# Designing a minibinder against TabA

The target is the biofilm protein TabA from Ruminobacter.

Target sequence: MYCGNFNDLPEKEHDTPLVKYIREAVALNASGRVELKKGLVYANFDTSRTELTANRKFEYHKDFLDVHVILTGCETIGFTPKKFQENSGIKHTFDSEKDLGFIEEELPACYVTLHPGDFAIFLPEELHKPLCAVNEQPIEIKKIVLKVHKDFYAHCLSLSV

Starting binder sequence: MKLLSEAGIREVKELIREFLEAAKAGDRKRARELYKQALKIALREGVDPETFYDMFPYAVIARGNSKAAALLKEVERREVVEEARAEVRAEQ

The predicted pose of the binder on its target:
């Protein structure tokens, strides 16, 4: 898990493939789902309502990493430091068509609270619990959920000199 | 989607290093030729030219080396792609 703000990045961080797509998505300011690179990078422009943390589940993905970018409002996201292992005995579901799994039981969590301009990156199989209300006060937020294919991301990193 | 093989990655990385040296020297013609040679490797492996351009090192494209980034922006992607396609076709 990594957090940053798209207006205040260290110069070295500007060289990552994710920063390029974060900036493209923010500048596009679209609605709905938009493909930025067919089959490899897409962005969901969401208007959502945060909920009490007790009503949220951990989720994970296998093929895409997530970047959650807050545009308006604030959001708490739960996460775990350990990667999820499907053979761990933890109750879960997975939908291969959506590349989306849920944890069906409570787990110990860390939390990060994001404000406009902040983003958080979750790698495949990193558990995250998005849309948790800040101070137990549900609000409407606008956010981008950027999805980047893990092999494309790894390829971009492999070509870095 | 098609991506480079490990061998393709190694070859392209060498060309990227040479591209950075050409940029440092201000050698625009060599930089363009090095990009075209890297693109030809990708084309032989079935990688889409626009996908390859997005993978060509982010240290060059995104910001890091301003001279190299400026040279990459000067490369006519359509013209270079057409040349690379023709040259790969002629090799077969």
């Amino acid at each position: 898990m990594y957090c940053g703000n798209f207006n205040d990045l260290p110069e070295k961080e500007h060289d990552t493939p994710l920063v390029k797509y974060i900036r493209e998505a923010v500048a596009l300011n679209a609605s709905g789902r938009v493909e930025l690179k067919k089959g490899l990078v897409y962005a969901n422009f969401d208007t959502s309502r945060t909920e009490l943390t007790a009503n949220r589940k951990f989720e994970y993905h296998k093929d895409f990493l997530d970047v959650h970018v807050i545009l308006t409002g604030c959001e708490t996201i739960g996460f775990t430091p350990k990667k999820f292992q499907e053979n761990s005995g933890i109750k879960h579901t997975f939908d291969s068509e959506k590349d989306l799994g849920f944890i069906e039981e409570e787990l110990p969590a860390c939390y990060v609270t994001l404000h406009p301009g902040d983003f958080a990156i979750f790698l495949p199989e990193e558990l995250h619990k998005p849309l948790c209300a800040v101070n137990e006060q549900p609000i409407e937020i606008k956010k981008i959920v950027l999805k980047v294919h893990k092999d494309f991301y790894a390829h971009c990193l492999s070509l870095s000199v | 989607m098609k991506l480079l093989s490990e061998a393709g990655i190694r070859e392209v990385k060498e060309l990227i290093r040479e591209f950075l040296e050409a940029a440092k020297a201000g050698d625009r013609k060599r930089a363009r030729e090095l990009y075209k040679q890297a693109l030809k490797i990708a084309l032989r492996e079935g990688v889409d030219p626009e996908t390859f351009y997005d993978m060509f090192p982010y240290a060059v494209i995104a910001r890091g080396n301003s001279k190299a980034a400026a040279l990459l922006k000067e490369v006519e992607r359509r013209e270079v792609v057409e040349e690379a396609r023709a040259e790969v076709r002629a090799e077969q």

Nothing here is measured: structures and outcomes alike are computed predictions.

## 1. E21R and P57L

Is the pair E21R and P57L neutral for predicted binding?

Result: No, it is beneficial, and this mutant becomes the working design. Binder Pro57, in helix 3, only grazes target Leu159; neither its replacement nor position 21, in helix 1, holds a lasting contact. Elsewhere, binder Thr51 settles against target Leu40 and Phe152, and binder Lys13 moves its hydrogen bond from the backbone of target Ser158 to that of Val161. The benefit may be indirect, and neither change can be credited alone.

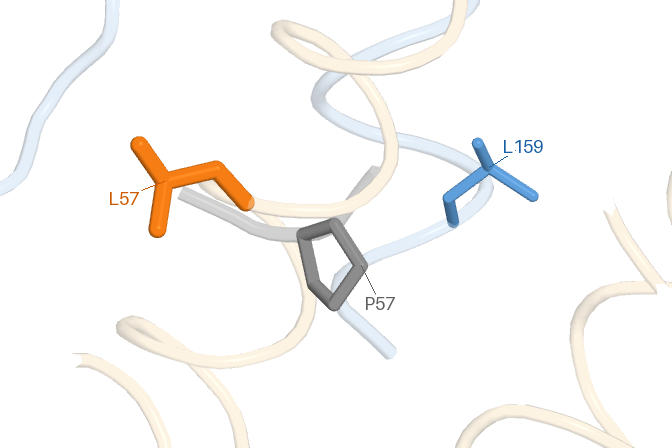
P57L beside target Leu159, with the old side chain gray, the new one orange and target residues blue. Each close-up shows one of several predicted models, with close polar atoms joined by dashes; the text goes by what most predictions agree on, which may be fewer bonds.

## 2. M1Q, A62P and R63L

Would M1Q, A62P and R63L disrupt modelled binding?

Result: Yes, it weakens, and the changes are dropped. Binder Gln1 gains contacts with target Lys38 and Leu40. In helix 3, however, positions 62 and 63 both leave target Ser160, with Leu63 shifting to target Val161. Proline may distort the helix, or the arginine's charge may be missed.

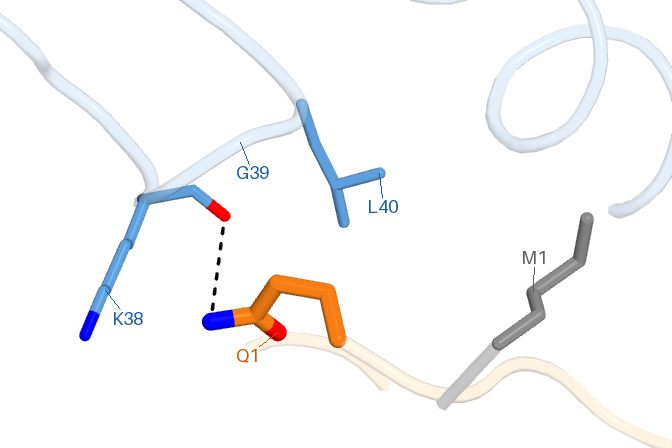
M1Q near target Lys38, Gly39 and Leu40, with the old binder laid onto the new pose.

## 3. L4S, K13W and T51M

Does the mutant with L4S, K13W and T51M lose predicted affinity?

Result: Yes, a great deal, and it is discarded. In the working design, Leu4 hydrogen-bonds through its backbone to target His155, Lys13 lies against target Leu159, and Thr51 meets target Leu40 and Phe152. The mutant cannot be reliably placed on the target, so its contacts cannot show which change does the harm.

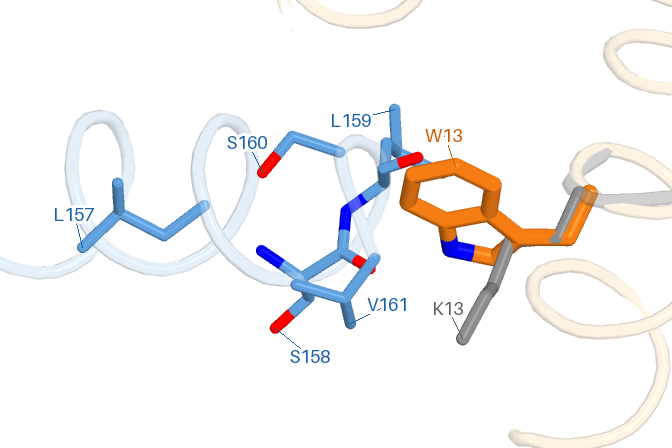
K13W laid onto the earlier pose, beside target Leu157 through Val161.

## 4. R63E

Would you expect R63E to push affinity up or down?

Result: Down, sharply, in the prediction, so Arg63 stays. Binder Glu63 touches target Val161 and hydrogen-bonds to its backbone, but positions 62 and 63 again leave target Ser160. Val161 ends the target chain shown, so its terminal carboxylate may suit a nearby arginine and repel a glutamate. A new hydrogen bond need not mean a better design.

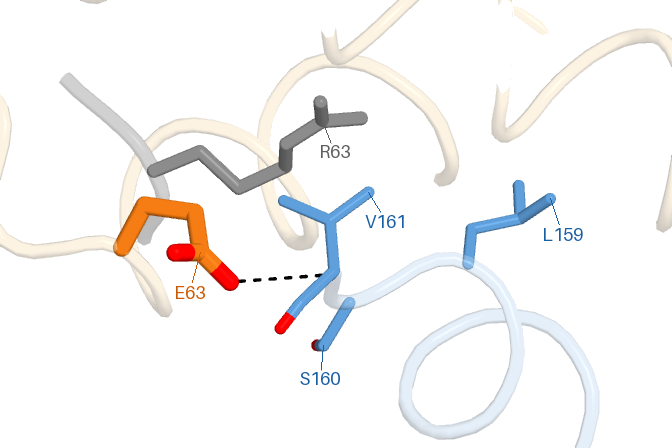
R63E beside target Leu159, Ser160 and Val161.

## 5. K13T and Y58E

Are K13T and Y58E neutral as far as computed binding goes?

Result: No, the pair is severely detrimental and is rejected. Binder Tyr58, in helix 3, had spread across target Asp15, Thr16, Pro17 and Cys156, while Lys13 reached target Leu159 and Val161. No trustworthy complex emerges for the mutant. Plausibly glutamate cannot replace a broad ring, and threonine lacks lysine's reach.

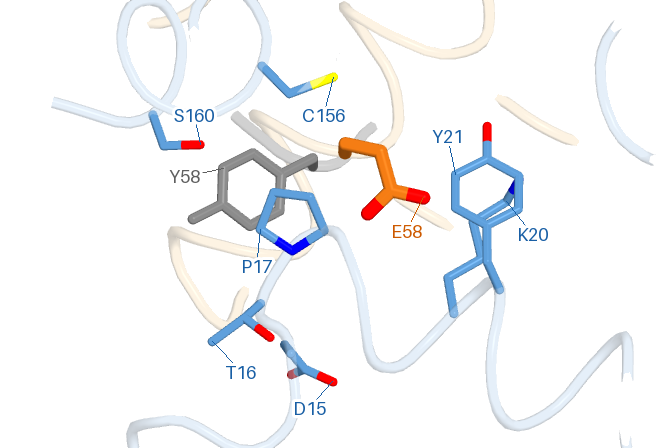
Y58E with target Asp15, Thr16, Pro17 and Cys156 among the residues drawn.

## 6. E50D and V81A

Would E50D and V81A disrupt predicted binding?

Result: No, they enhance it, and both join the working design. Binder Glu50, in helix 3, only brushes target Lys37, whereas Asp50 makes a backbone hydrogen bond to it. Binder Arg63 also gains target Val161. The shorter acid may let the helix sit closer, though position 81, off the interface in helix 5, could contribute indirectly.

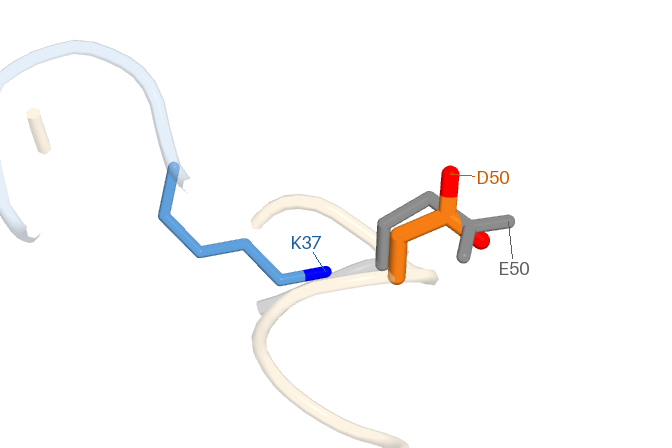
E50D beside target Lys37.

## 7. L4V

Does the L4V mutant lose modelled affinity?

Result: Yes, it does, so Leu4 remains. Valine, in the binder's opening loop, keeps the backbone hydrogen bond to target His155 and adds packing there. Meanwhile binder Tyr58 trades target Lys20 and Tyr21 for Leu157, and binder Arg63 releases target Val161. The local contacts do not explain the decline.

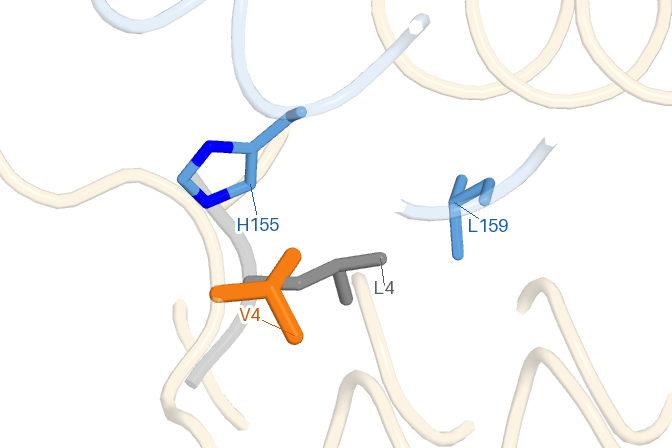
L4V near target His155 and Leu159.

## 8. L4F, K13V and A62Q

Do you think L4F, K13V and A62Q push predicted affinity up or down?

Result: Far down, and none is kept. Binder Phe4 still bonds to target His155, and Gln62 still meets target Ser160, although Arg63 leaves it. Binder Val13 keeps target Leu159, but its side chain cannot hydrogen-bond to Val161. That loss may matter, though the three changes cannot be separated.

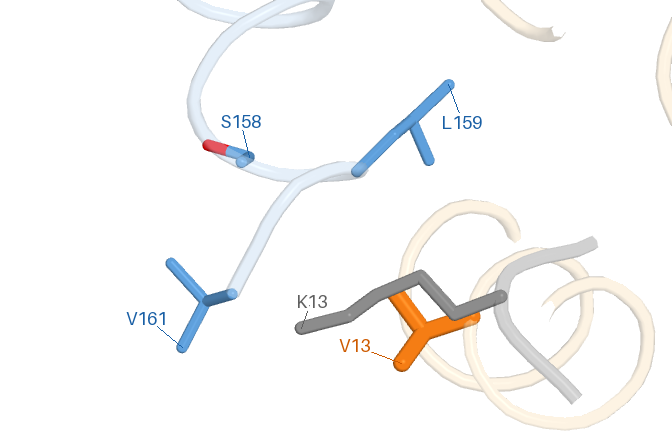
K13V beside target Ser158, Leu159 and Val161.

## 9. M1R

Is M1R a neutral change for computed binding?

Result: Yes, roughly neutral, and the working design keeps Met1. Binder Arg1 holds on to target Leu40 but lets go of His149, while binder Leu3 also reaches Leu40. Arginine's long hydrocarbon stem probably stands in for methionine.

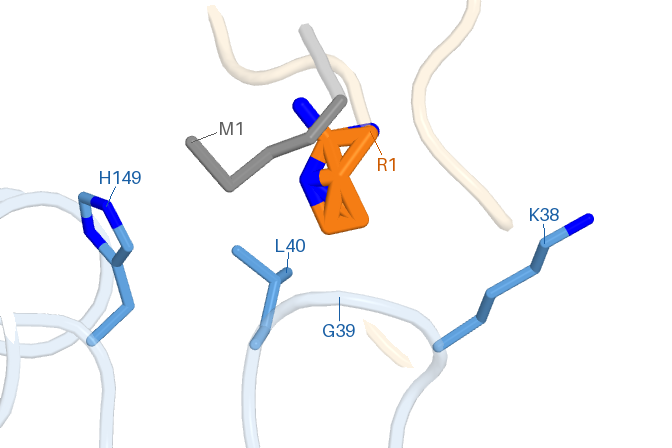
M1R near target Lys38, Gly39, Leu40 and His149.

## 10. L4S, K13V and I16W

Would L4S, K13V and I16W be expected to disrupt binding?

Result: Yes, predicted binding suffers greatly, and the mutant is set aside. Binder Lys13 and Ile16, about a turn apart in helix 1, both rested on target Leu159, and Leu4 bonded to target His155. Tryptophan might crowd the Leu159 site, but the mutant's placement is too uncertain to tell.

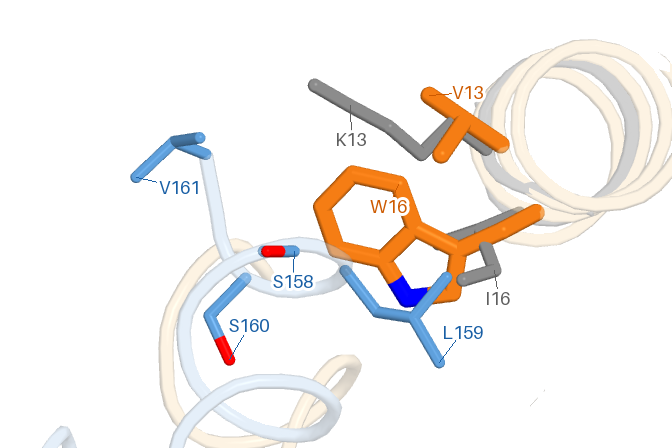
K13V and I16W laid onto the earlier pose, beside target Ser158 through Val161.

## 11. K13Y and D50Q

Does the mutant with K13Y and D50Q lose computed affinity?

Result: Yes, heavily, so the working design stands. Binder Tyr13 preserves lysine's contacts with target Leu159 and Val161. Binder Gln50, however, loses the hydrogen bond to target Lys37, and binder Asp54 loses its bond to target Tyr21. Removing a negative charge near Lys37, or a positive one near the target's end, could be responsible.

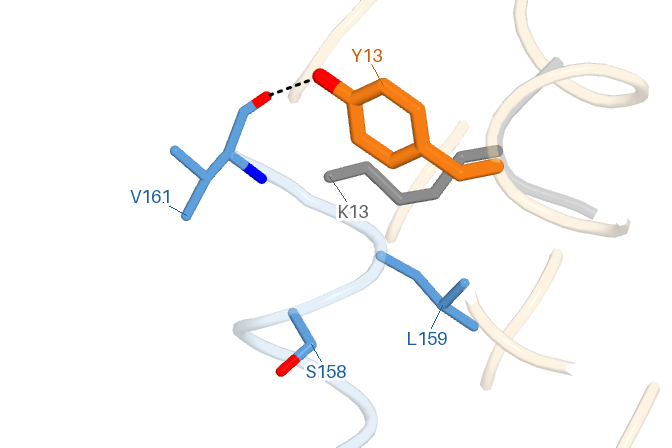
K13Y beside target Ser158, Leu159 and Val161.

## 12. L57S

In your view, does L57S move modelled affinity up or down?

Result: Up, and Ser57 enters the working design. Neither residue at this helix 3 position steadily touches the target. Neighboring binder Tyr58 gains target Ser160 and leaves Lys20 and Tyr21, so those last contacts appear dispensable. Serine may suit an exposed site better, but the contacts give no clear explanation.

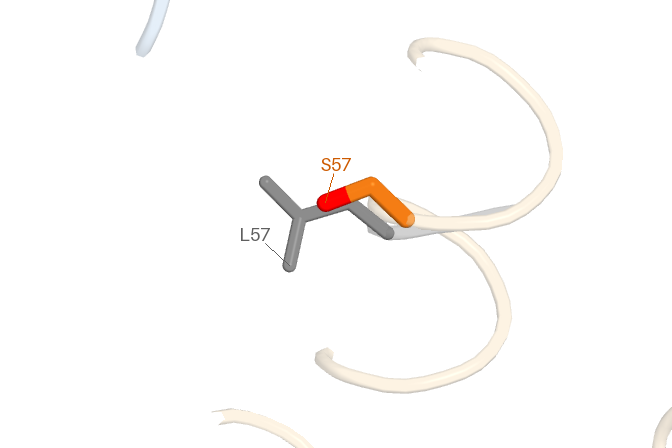
L57S, with no target residue close enough to draw.

## 13. Y58N

Is Y58N neutral for predicted binding?

Result: No, it is strongly detrimental, and Tyr58 is retained. The binder's tyrosine spans target Thr16, Pro17, Cys156 and Ser160, while asparagine reaches only Pro17 and Cys156. Binder Met55 also loses target Cys156. This single change suggests that the ring's breadth matters, consistent with the mutant containing Y58E.

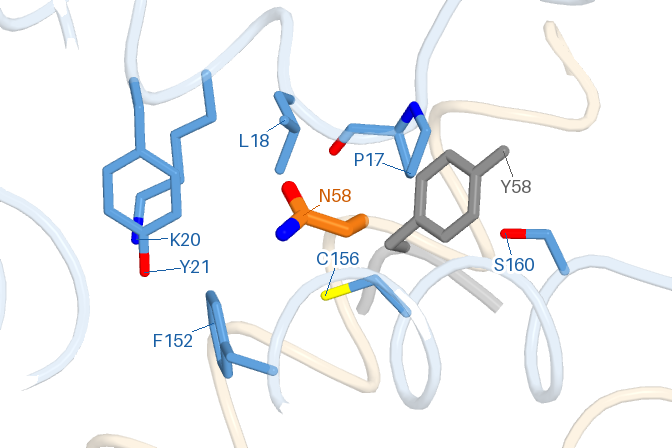
Y58N with target residues including Pro17, Cys156 and Ser160.

## 14. L3F

Would L3F disrupt computed binding?

Result: Yes, it weakens, and Leu3 stays. At this binder loop position, both side chains lie against target Asp151, Phe152 and His155. Binder Thr51 gains target Leu40, but binder Asp54 loses its hydrogen bond to target Tyr21. The larger ring may nudge the interface out of its preferred fit.

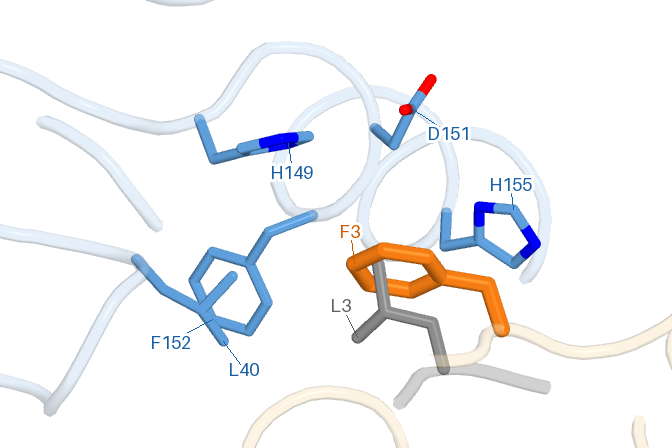
L3F with target residues including Asp151, Phe152 and His155.

## 15. M1I, K29E and V75I

Does the mutant with M1I, K29E and V75I lose predicted affinity?

Result: No, it gains, and all three changes are kept. Binder Ile1 covers target Gly39 as well as Leu40, which methionine already touched. Binder positions 29, in helix 2, and 75, in a loop, stay off the interface. Snugger packing by isoleucine is plausible, but no mutant isolates it.

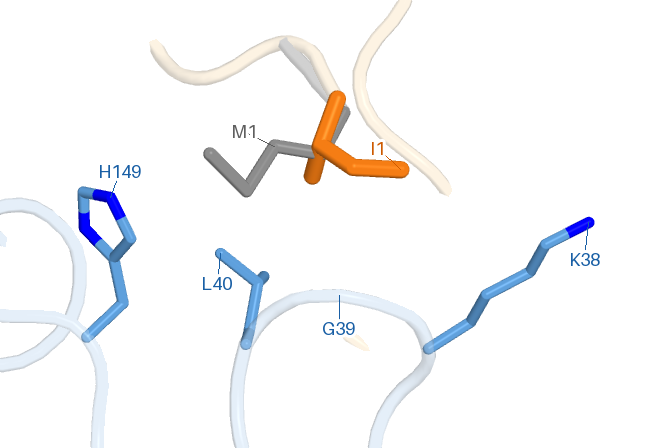
M1I near target Lys38, Gly39, Leu40 and His149.

## What TabA wants from a binder

This last working design is the best overall, predicted to be far better than the start. It carries M1I, E21R, K29E, E50D, P57S, V75I and V81A.

Final binder sequence: IKLLSEAGIREVKELIREFLRAAKAGDRERARELYKQALKIALREGVDPDTFYDMFSYAVIARGNSKAAALLKEIERREVAEEARAEVRAEQ

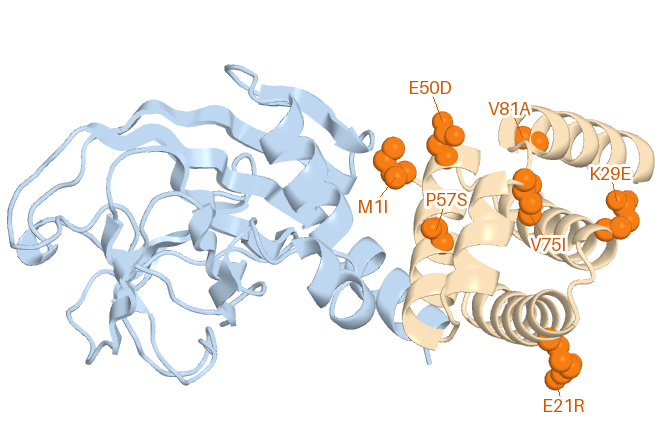
The final complex, with the target pale blue, the binder pale orange and side chains that differ from the start as orange spheres.

The predictions favor a binder that wraps the target's last helix in nonpolar surface. Binder Leu3, Ile9, Thr51 and Met55 gather around target Phe152 and His155, while binder Val12, Lys13, Ile16 and Ala59 surround target Leu159. Leucine is preferred to phenylalanine at binder position 3 and to valine at 4. Position 1, beside target Leu40, is more tolerant.

The clearest preferences are for a broad aromatic ring at binder position 58, bridging target Pro17 and Cys156, and for arginine at 63, near the target's end. Acids at binder positions 50 and 54 appear to suit target Lys37, with Asp54 forming a salt bridge to it and a hydrogen bond to target Tyr21.

The predictions argue against smaller polar residues at 58 and an acid at 63. They also favor keeping binder Lys13: every mutant replacing it fares far worse, although each carries other changes too.